The binder covered a surface of a bacterial Knr4/Smi1-like domain-containing protein made mostly of strands, with loops and short stretches of helix around them. It offered a mix of hydrophobic and polar side chains.

Target sequence: MKMKNFLKCCEDLVIQESGASALELEKLKARQFPQTHLDLLSITNGLEFYGGYYRLFGTDSAQAITLDSWNSDELWKDVWRDYASDYYFFGMSAIGDQFAYRLKDGNIQSHQVYYLDGITMDVIEIYDSFEAFFEREFVLKAQGGMESIFVSARERFGNLDLSTSCIYSPSLMIVNDPSVENLMLLPTKDVMTINGDLLVQLSDSEESITKLEQYLDALGRARVKVVFDRD

Starting binder: MSEREELLKKAYFLNLEVSNYYIPLDKIMTDEEIEEVEKIFEEILAEFPEEERASVRAAFDYHMRIVRELARKAQ

In silico complex, binder last:
Amino acid sequence: MKMKNFLKCCEDLVIQESGASALELEKLKARQFPQTHLDLLSITNGLEFYGGYYRLFGTDSAQAITLDSWNSDELWKDVWRDYASDYYFFGMSAIGDQFAYRLKDGNIQSHQVYYLDGITMDVIEIYDSFEAFFEREFVLKAQGGMESIFVSARERFGNLDLSTSCIYSPSLMIVNDPSVENLMLLPTKDVMTINGDLLVQLSDSEESITKLEQYLDALGRARVKVVFDRD
Amino acid sequence: MSEREELLKKAYFLNLEVSNYYIPLDKIMTDEEIEEVEKIFEEILAEFPEEERASVRAAFDYHMRIVRELARKAQ
């Protein structure tokens, strides 16, 4: 299979040397994960590509992020409201773009993979299968097709682990400056809560922004309030 | 939450406060405000490991260049 050869030959991977347990794979099969995704997890329980700028989550609770933890309502998805509720997220880029299956009635509805913008949750691309997604986003990009923002970010910040990601400061929703100079490092969960806060509040109002304020919510998460003219 | 995570958040939220001066483009940061923000930044920076300081400073300097240019043009 192309995945097995890629895992053996690609120099820019961090893999687990063992796969997910049979019990964990059965739980994911009951969630209707595609067999090709289960096959990957049976070989490696999560992986990081291109210095951690592309990530697929596994099931190992020793890792900073797992499939279960990333999809918890208490981590970040609740902040995104309906923008995130119909997806099961299984990976991400270091700028917060999400890789996901679409849910219907809480179940994975099809084997299509959604590549979702980490700022707006807009659909960037839909792949017909996990295999097609993996070919395009990992195998082909390992051959020299990585986006310039990730090349530049890696040159600036070095390799990242799962717990650390990049955020535009300010968000592209406020100042459309997608250059690497506008990126900062932040804990991965805070990238998601802050981007979600901005999306929800800016989408709910047509008023002009006067400022952005930090606060802590009841769960102790760092949050951003958008203050508008009529506030 | 780790010490590093707290430092990353402190740096980010300082830059967020700086960005409040130009997001609506209705405020000019005074010399006194610039000095105070730079003092706070240096205190945060000193808590980072030496090898990380250049990257943290670069992000802050980018925002401060925007703020200084806007202040200069307003004169």
């Amino acid at each position: 299979m192309k995945m097995k050869n890629f895992l053996k030959c690609c120099e820019d991977l961090v893999i687990q040397e063992s796969g997910a347990s049979a019990l964990e794979l059965e739980k994911l099969k009951a969630r209707q994960f595609p067999q090709t995704h289960l096959d990957l997890l049976s070989i490696t329980n999560g992986l990081e590509f291109y210095g951690g700028y592309y990530r697929l989550f596994g099931t190992d609770s020793a890792q900073a992020i797992t499939l279960d933890s990333w999809n918890s309502d208490e981590l970040w998805k609740d902040v995104w409201r309906d923008y995130a509720s119909d997806y099961y997220f299984f990976g991400m880029s270091a700028i917060g773009d999400q890789f996901a299956y679409r849910l219907k009635d809480g179940n994975i509805q099809s084997h299509q993979v959604y590549y979702l913008d980490g700022i707006t949750m807009d659909v960037i691309e839909i792949y017909d299968s996990f295999e097609a997604f993996f070919e395009r986003e990992f195998v082909l990009k390992a051959q020299g097709g990585m986006e310039s923002i990730f090349v530049s970010a890696r040159e600036r910040f070095g390799n990242l682990d799962l717990s650390t990601s990049c955020i535009y400061s300010p968000s592209l929703m406020i100042v459309n400056d997608p250059s690497v100079e506008n990126l900062m490092l932040l804990p991965t969960k805070d990238v998601m809560t802050i981007n979600g806060d901005l999306l929800v509040q800016l989408s709910d109002s047509e008023e002009s922004i006067t400022k952005l304020e930090q606060y802590l919510d009841a769960l102790g998460r760092a949050r951003v309030k958008v203050v508008f003219d009529r506030d | 939450m780790s010490e590093r995570e707290e430092l990353l958040k402190k740096a980010y939220f300082l830059n967020l406060e700086v960005s409040n001066y130009y997001i609506p483009l209705d405020k000019i940061m005074t010399d006194e405000e610039i000095e105070e923000v730079e003092k706070i930044f240096e205190e945060i920076l000193a808590e980072f490991p030496e090898e990380e300081r250049a990257s943290v400073r670069a992000a802050f300097d980018y925002h401060m260049r925007i703020v200084r240019e806007l202040a200069r043009k307003a004169q």

The 75-residue minibinder lay along this surface with its first helix, supported by its third. Below, residues numbered above 150 are the target's, and the rest are the binder's. All structures and outcomes were computed rather than measured, with each mutation judged from its predicted interface. The best design so far served as the baseline.

## Round 1: Phe13His and Asn20Trp

Both mutations fell in the first helix. Phe13 had rested against Ile194, Gln214, Ala222 and Val224, while Asn20 had touched Lys211 and hydrogen-bonded to the Leu212 backbone. The pair ranked far worse and could not be docked reliably. A more polar ring in a largely hydrophobic patch, or bulk replacing a hydrogen bond, could have been responsible.

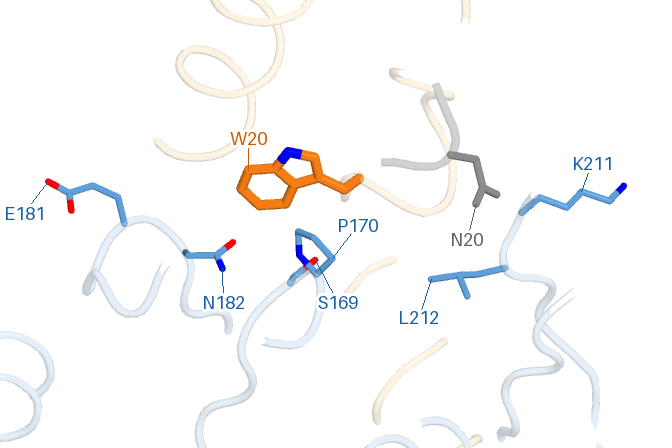
Asn20Trp laid onto the earlier pose near target Lys211 and Leu212, with the old side chain gray, the new one orange and target residues blue. Dashes in these pictures mark polar contacts in a single prediction; the text goes by what most predictions agree on, which may be fewer bonds.

## Round 2: Pro24Leu

Pro24, further along that helix, had touched only Thr210. With Pro24Leu the modelled interface improved, giving a new baseline. Leucine reached Ile209, Lys211 and Leu212, and contacts shifted as far away as Glu5. Its longer hydrophobic side chain probably helped, as might restoring a backbone NH to the helix.

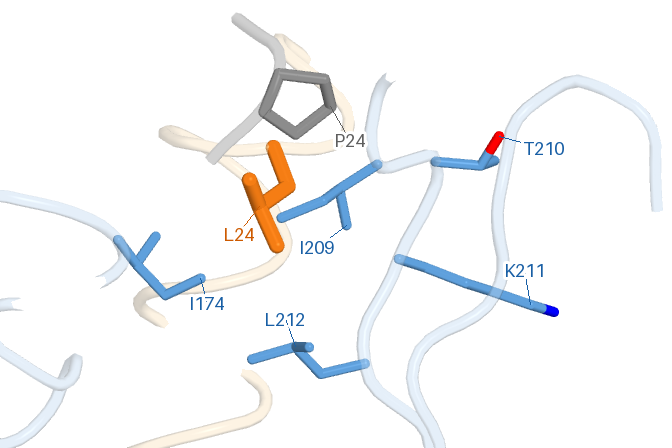
Pro24Leu beside target Ile209, Thr210, Lys211 and Leu212.

## Round 3: Tyr12Trp and Asn20Trp

Tyr12 had sat among Ile167, Ser169, Leu186 and Ile194, and Asn20 still bonded to the Leu212 backbone. Two tryptophans in their place underperformed in silico. Trp12 hydrogen-bonded to Ser169 but left Ile167, and Trp20 lost the backbone bond. Either ring may have been too large for its site.

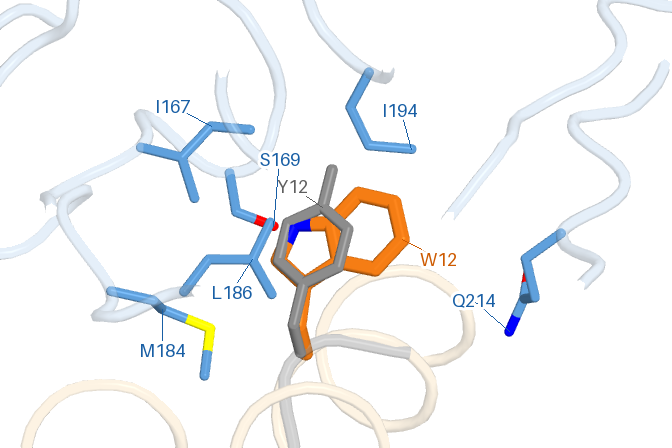
Tyr12Trp among target Ile167, Ser169, Leu186 and Ile194.

## Round 4: Tyr12Phe and Phe13Leu

This round removed the hydroxyl from Tyr12 and the ring from Phe13, which now lay along Gln214, Tyr215, Leu216 and Ala222. Computed binding went down. Phe12 kept the tyrosine's neighbours, whereas Leu13 retained only Gln214. That pointed toward lost coverage at position 13, though the hydroxyl could also have mattered.

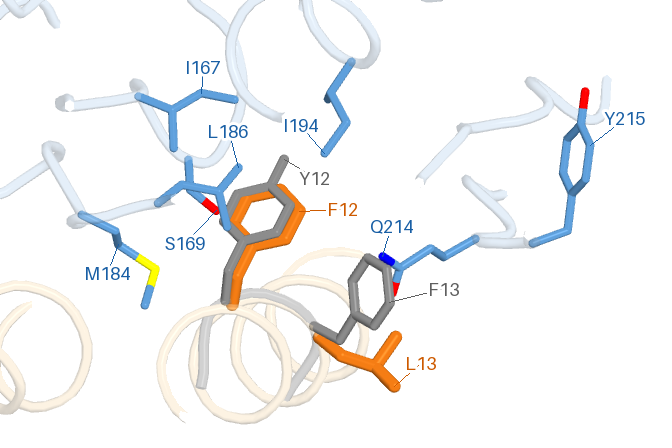
Tyr12Phe and Phe13Leu with target Ile167, Leu186, Ile194 and Gln214.

## Round 5: Lys9Arg and Leu16Asn

Lys9 had formed a salt bridge with Asp190, bonded to the Gly220 backbone and touched Pro187, Leu216 and Ala222. Leu16 had only grazed Ser169, Leu212 and Gln214. Lys9Arg with Leu16Asn ranked about level, so the baseline stayed. Arginine kept both polar links and Asn16 hydrogen-bonded to Ser169 and Gln214, but lost packing and a broken Glu5–Lys189 salt bridge may have offset the gains.

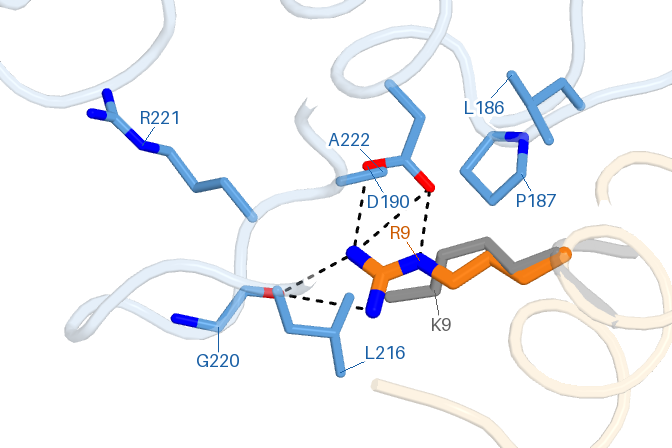
Lys9Arg near target Asp190, Gly220 and Ala222.

## Round 6: Arg4Ser and Glu5Tyr

At the start of the first helix, Arg4 had hydrogen-bonded to Thr164, and Glu5 had touched Pro187 and paired with Lys189. Replacing both was predicted to be damaging. Ser4 made no lasting contact, and Tyr5 leaned on Ser163 and Pro187 without the salt bridge. The ring apparently could not make up for the missing polar links.

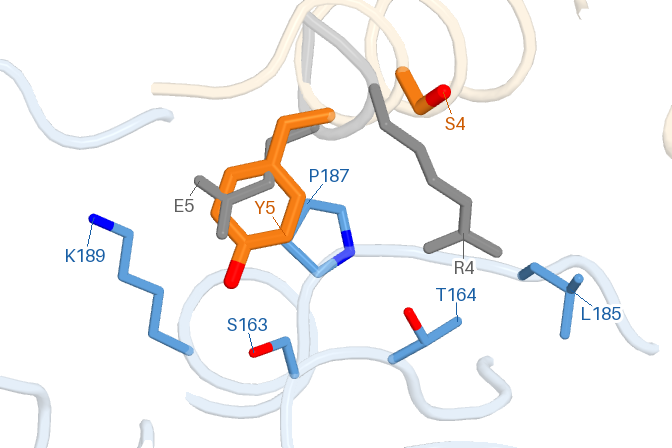
Arg4Ser and Glu5Tyr near target Ser163, Thr164, Pro187 and Lys189.

## Round 7: Leu24Phe

Leu24 had covered Ile209, Lys211 and Leu212. Leu24Phe was predicted to be tolerated, without gain, and leucine was kept. The ring added Ile174 and Thr210 to those neighbours, suggesting that there was room here but that leucine already supplied the useful packing.

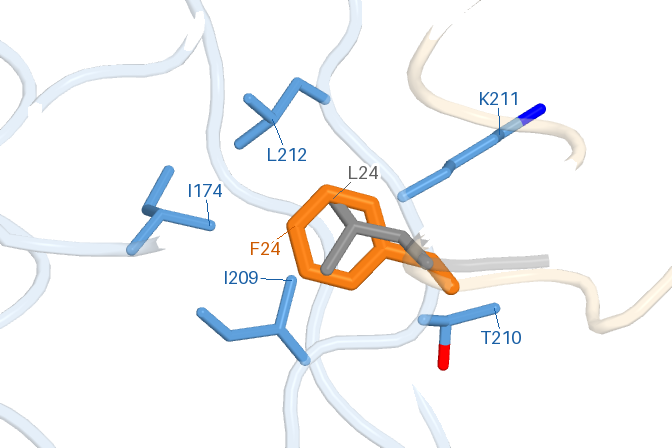
Leu24Phe beside target Ile174 and Ile209 through Leu212.

## Round 8: Tyr12Gln

Here Tyr12 alone was changed, in its site among Ile167, Ser169, Leu186 and Ile194. The glutamine variant ranked far worse, and no dependable binding mode emerged. A flexible amide was probably a poor substitute for a ring against these mostly hydrophobic residues.

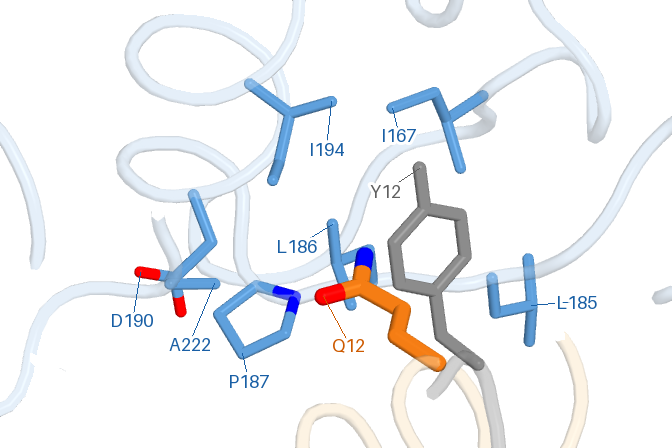
Tyr12Gln laid onto the earlier pose near target Ile167, Leu186 and Ile194.

## Round 9: Lys9Arg and Leu16Met

Lys9, the partner of Asp190, again became arginine, and the loosely engaged Leu16 became methionine. This pair outperformed the baseline in silico and replaced it. Arg9 held the salt bridge, while Met16 settled against Leu212, Glu213, Gln214 and Val224. Since the variant differed from round 5 only at position 16, methionine made the difference between them, plausibly through its flexible hydrophobic reach.

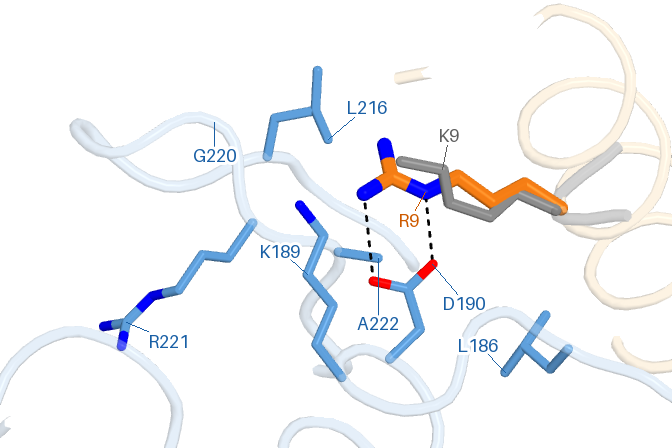
Lys9Arg near target Asp190, Leu216 and Ala222.

## Round 10: Leu24Pro and Ser55Ala

Leu24 had been touching Ile209 and Lys211, and Ser55, in the third helix, Arg156 and Phe157. With proline and alanine there, the modelled interface deteriorated sharply. Pro24 met Ile209 and Thr210, Ala55 kept only Phe157, and the Arg4–Thr164 and Asn15–Ser169 hydrogen bonds disappeared. Round 2 made proline the likelier cause.

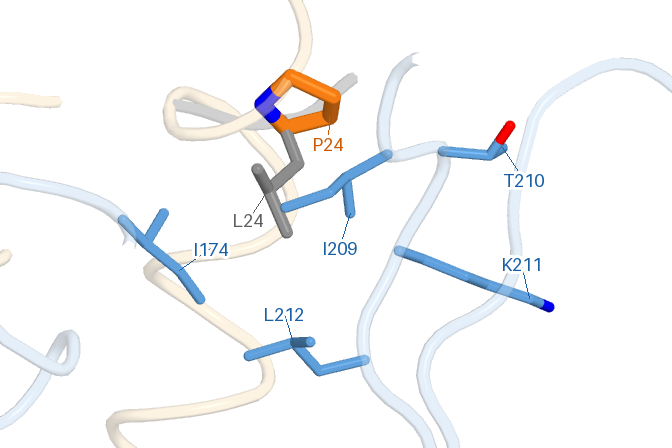
Leu24Pro beside target Ile209, Thr210 and Lys211.

## Round 11: Glu17Asp and Val56Ala

Glu17 had just brushed Leu212, and Val56, in the third helix, had no consistent target partner. Shortening both left computed binding essentially unchanged, and neither mutation was kept. The new side chains stayed clear of the target, as expected for peripheral positions.

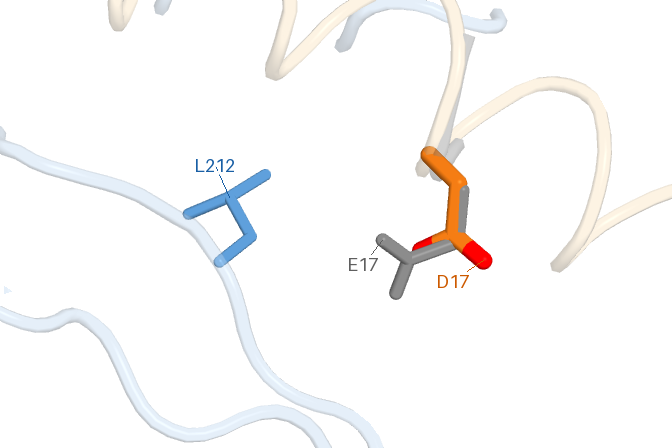
Glu17Asp near target Leu212.

## Round 12: Ala11Val and Phe13Tyr

Ala11 had been at the fringe of Met184, and Phe13 against Ile194, Gln214 and Ala222. The double mutant ranked alongside the baseline without displacing it. Val11 remained marginal. Tyr13 kept Gln214 and traded the hydrophobic neighbours for a hydrogen bond to the Arg223 backbone, perhaps an even exchange.

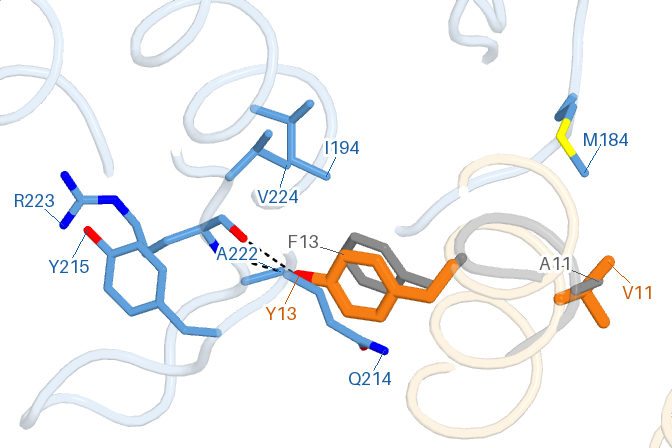
Ala11Val and Phe13Tyr with target Met184, Gln214 and Arg223.

## Round 13: Glu17Asp

Glu17, with its glancing approach to Leu212, was now shortened on its own. The ranking hardly moved, and glutamate stayed. Asp17 again found no partner, which suggested that round 11 had combined two neutral mutations rather than opposing ones.

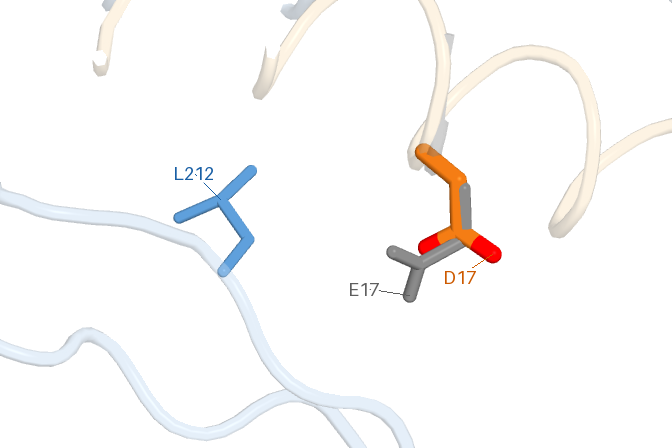
Glu17Asp alone, near target Leu212.

## Round 14: Phe13Pro

Proline replaced the ring that lay against Ile194, Gln214 and Ala222. Computed binding fell steeply. The binder shifted, Pro13 scarcely reached Gln214, and Leu8, Arg9 and Asn20 lost packing contacts. Proline probably disturbed the middle of the helix as well as removing the ring.

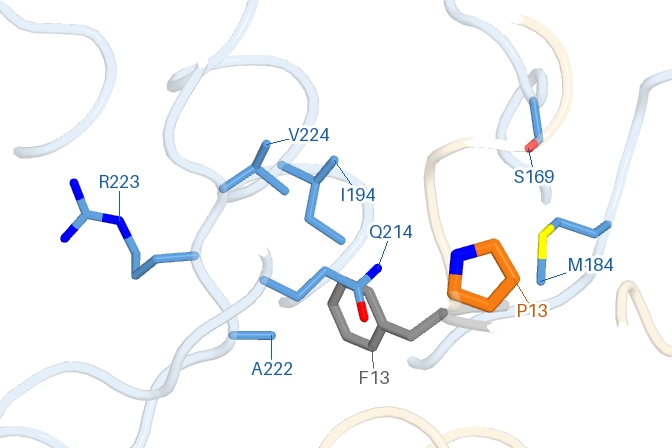
Phe13Pro among target Ile194, Gln214, Ala222 and Val224.

## Round 15: Phe13Tyr and Glu17Ala

Phe13 gained a hydroxyl in the same patch, and Glu17, at the edge of Leu212, lost its charge. The pair was predicted to be neutral and was not adopted. Tyr13 touched only Gln214, and Ala17 made no steady contact. Tyrosine thus seemed acceptable even without the Arg223 bond.

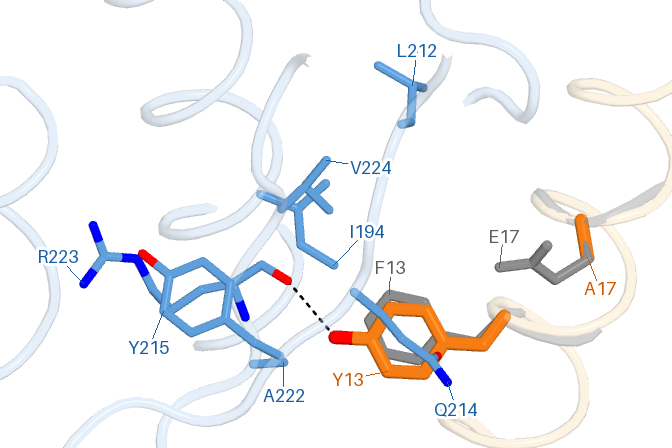
Phe13Tyr and Glu17Ala near target Leu212, Gln214 and Arg223.

## Round 16: Ser55Ala and His63Asn

In the third helix, Ser55 had touched Arg156 and Phe157, and His63 had hydrogen-bonded to the Ser169 backbone. Ser55Ala with His63Asn was predicted to be advantageous and became the baseline. Ala55 kept Phe157, while Asn63 had no stable target contact. The contacts did not explain the gain, although alanine generally favors a helix, and neither mutation could be credited alone.

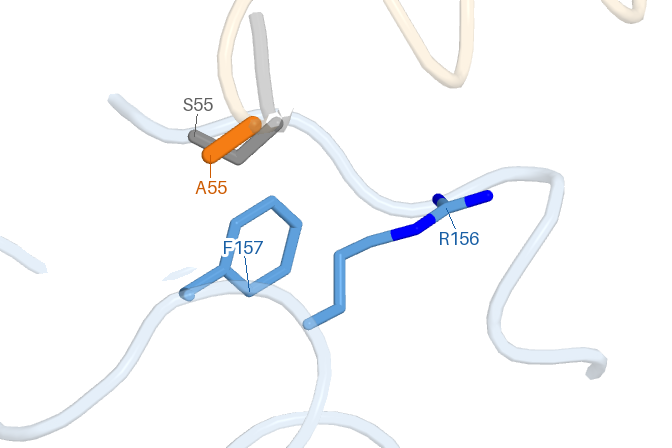
Ser55Ala beside target Arg156 and Phe157.

## The resulting design

The best design came from round 16 and carried Lys9Arg, Leu16Met, Pro24Leu, Ser55Ala and His63Asn. It ranked far better than the start, with a confidently predicted interface.

Final binder: MSEREELLRKAYFLNMEVSNYYILLDKIMTDEEIEEVEKIFEEILAEFPEEERAAVRAAFDYNMRIVRELARKAQ

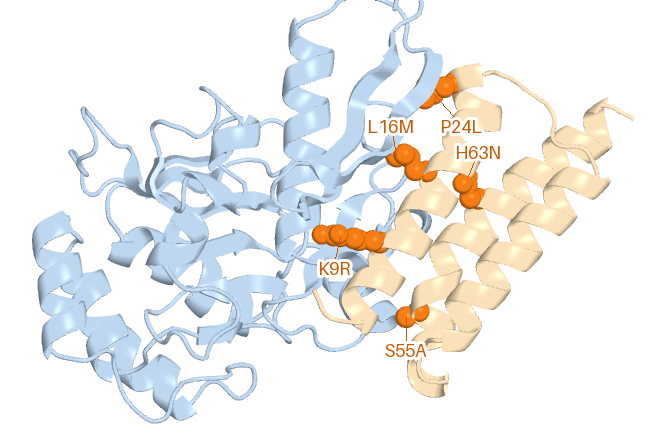
The final complex, with the target pale blue, the binder pale orange and side chains that differ from the start as orange spheres.

## What the predictions favor

The first helix carried most of the modelled interface. The predictions favored tyrosine at position 12, against Ile167, Leu186 and Ile194, and phenylalanine or tyrosine at 13, against Gln214. They also favored methionine at 16 near Leu212, and leucine or phenylalanine at 24 near Ile209 and Lys211.

Around this core, the best design kept Arg4 bonded to Thr164, Glu5 by Pro187, a positive charge at 9 facing Asp190, and Asn20 bonded to the Leu212 backbone. In the third helix, Ala55 and Asn63 were favored as a pair. Positions 11, 17 and 56 appeared indifferent to the changes tried.

The predictions argued most clearly against glutamine at 12 and proline at 13 or 24. Tryptophan at 12 or 20, histidine or leucine at 13, and the loss of the charges at 4 and 5 also looked unfavorable, though these were seen only in double mutants.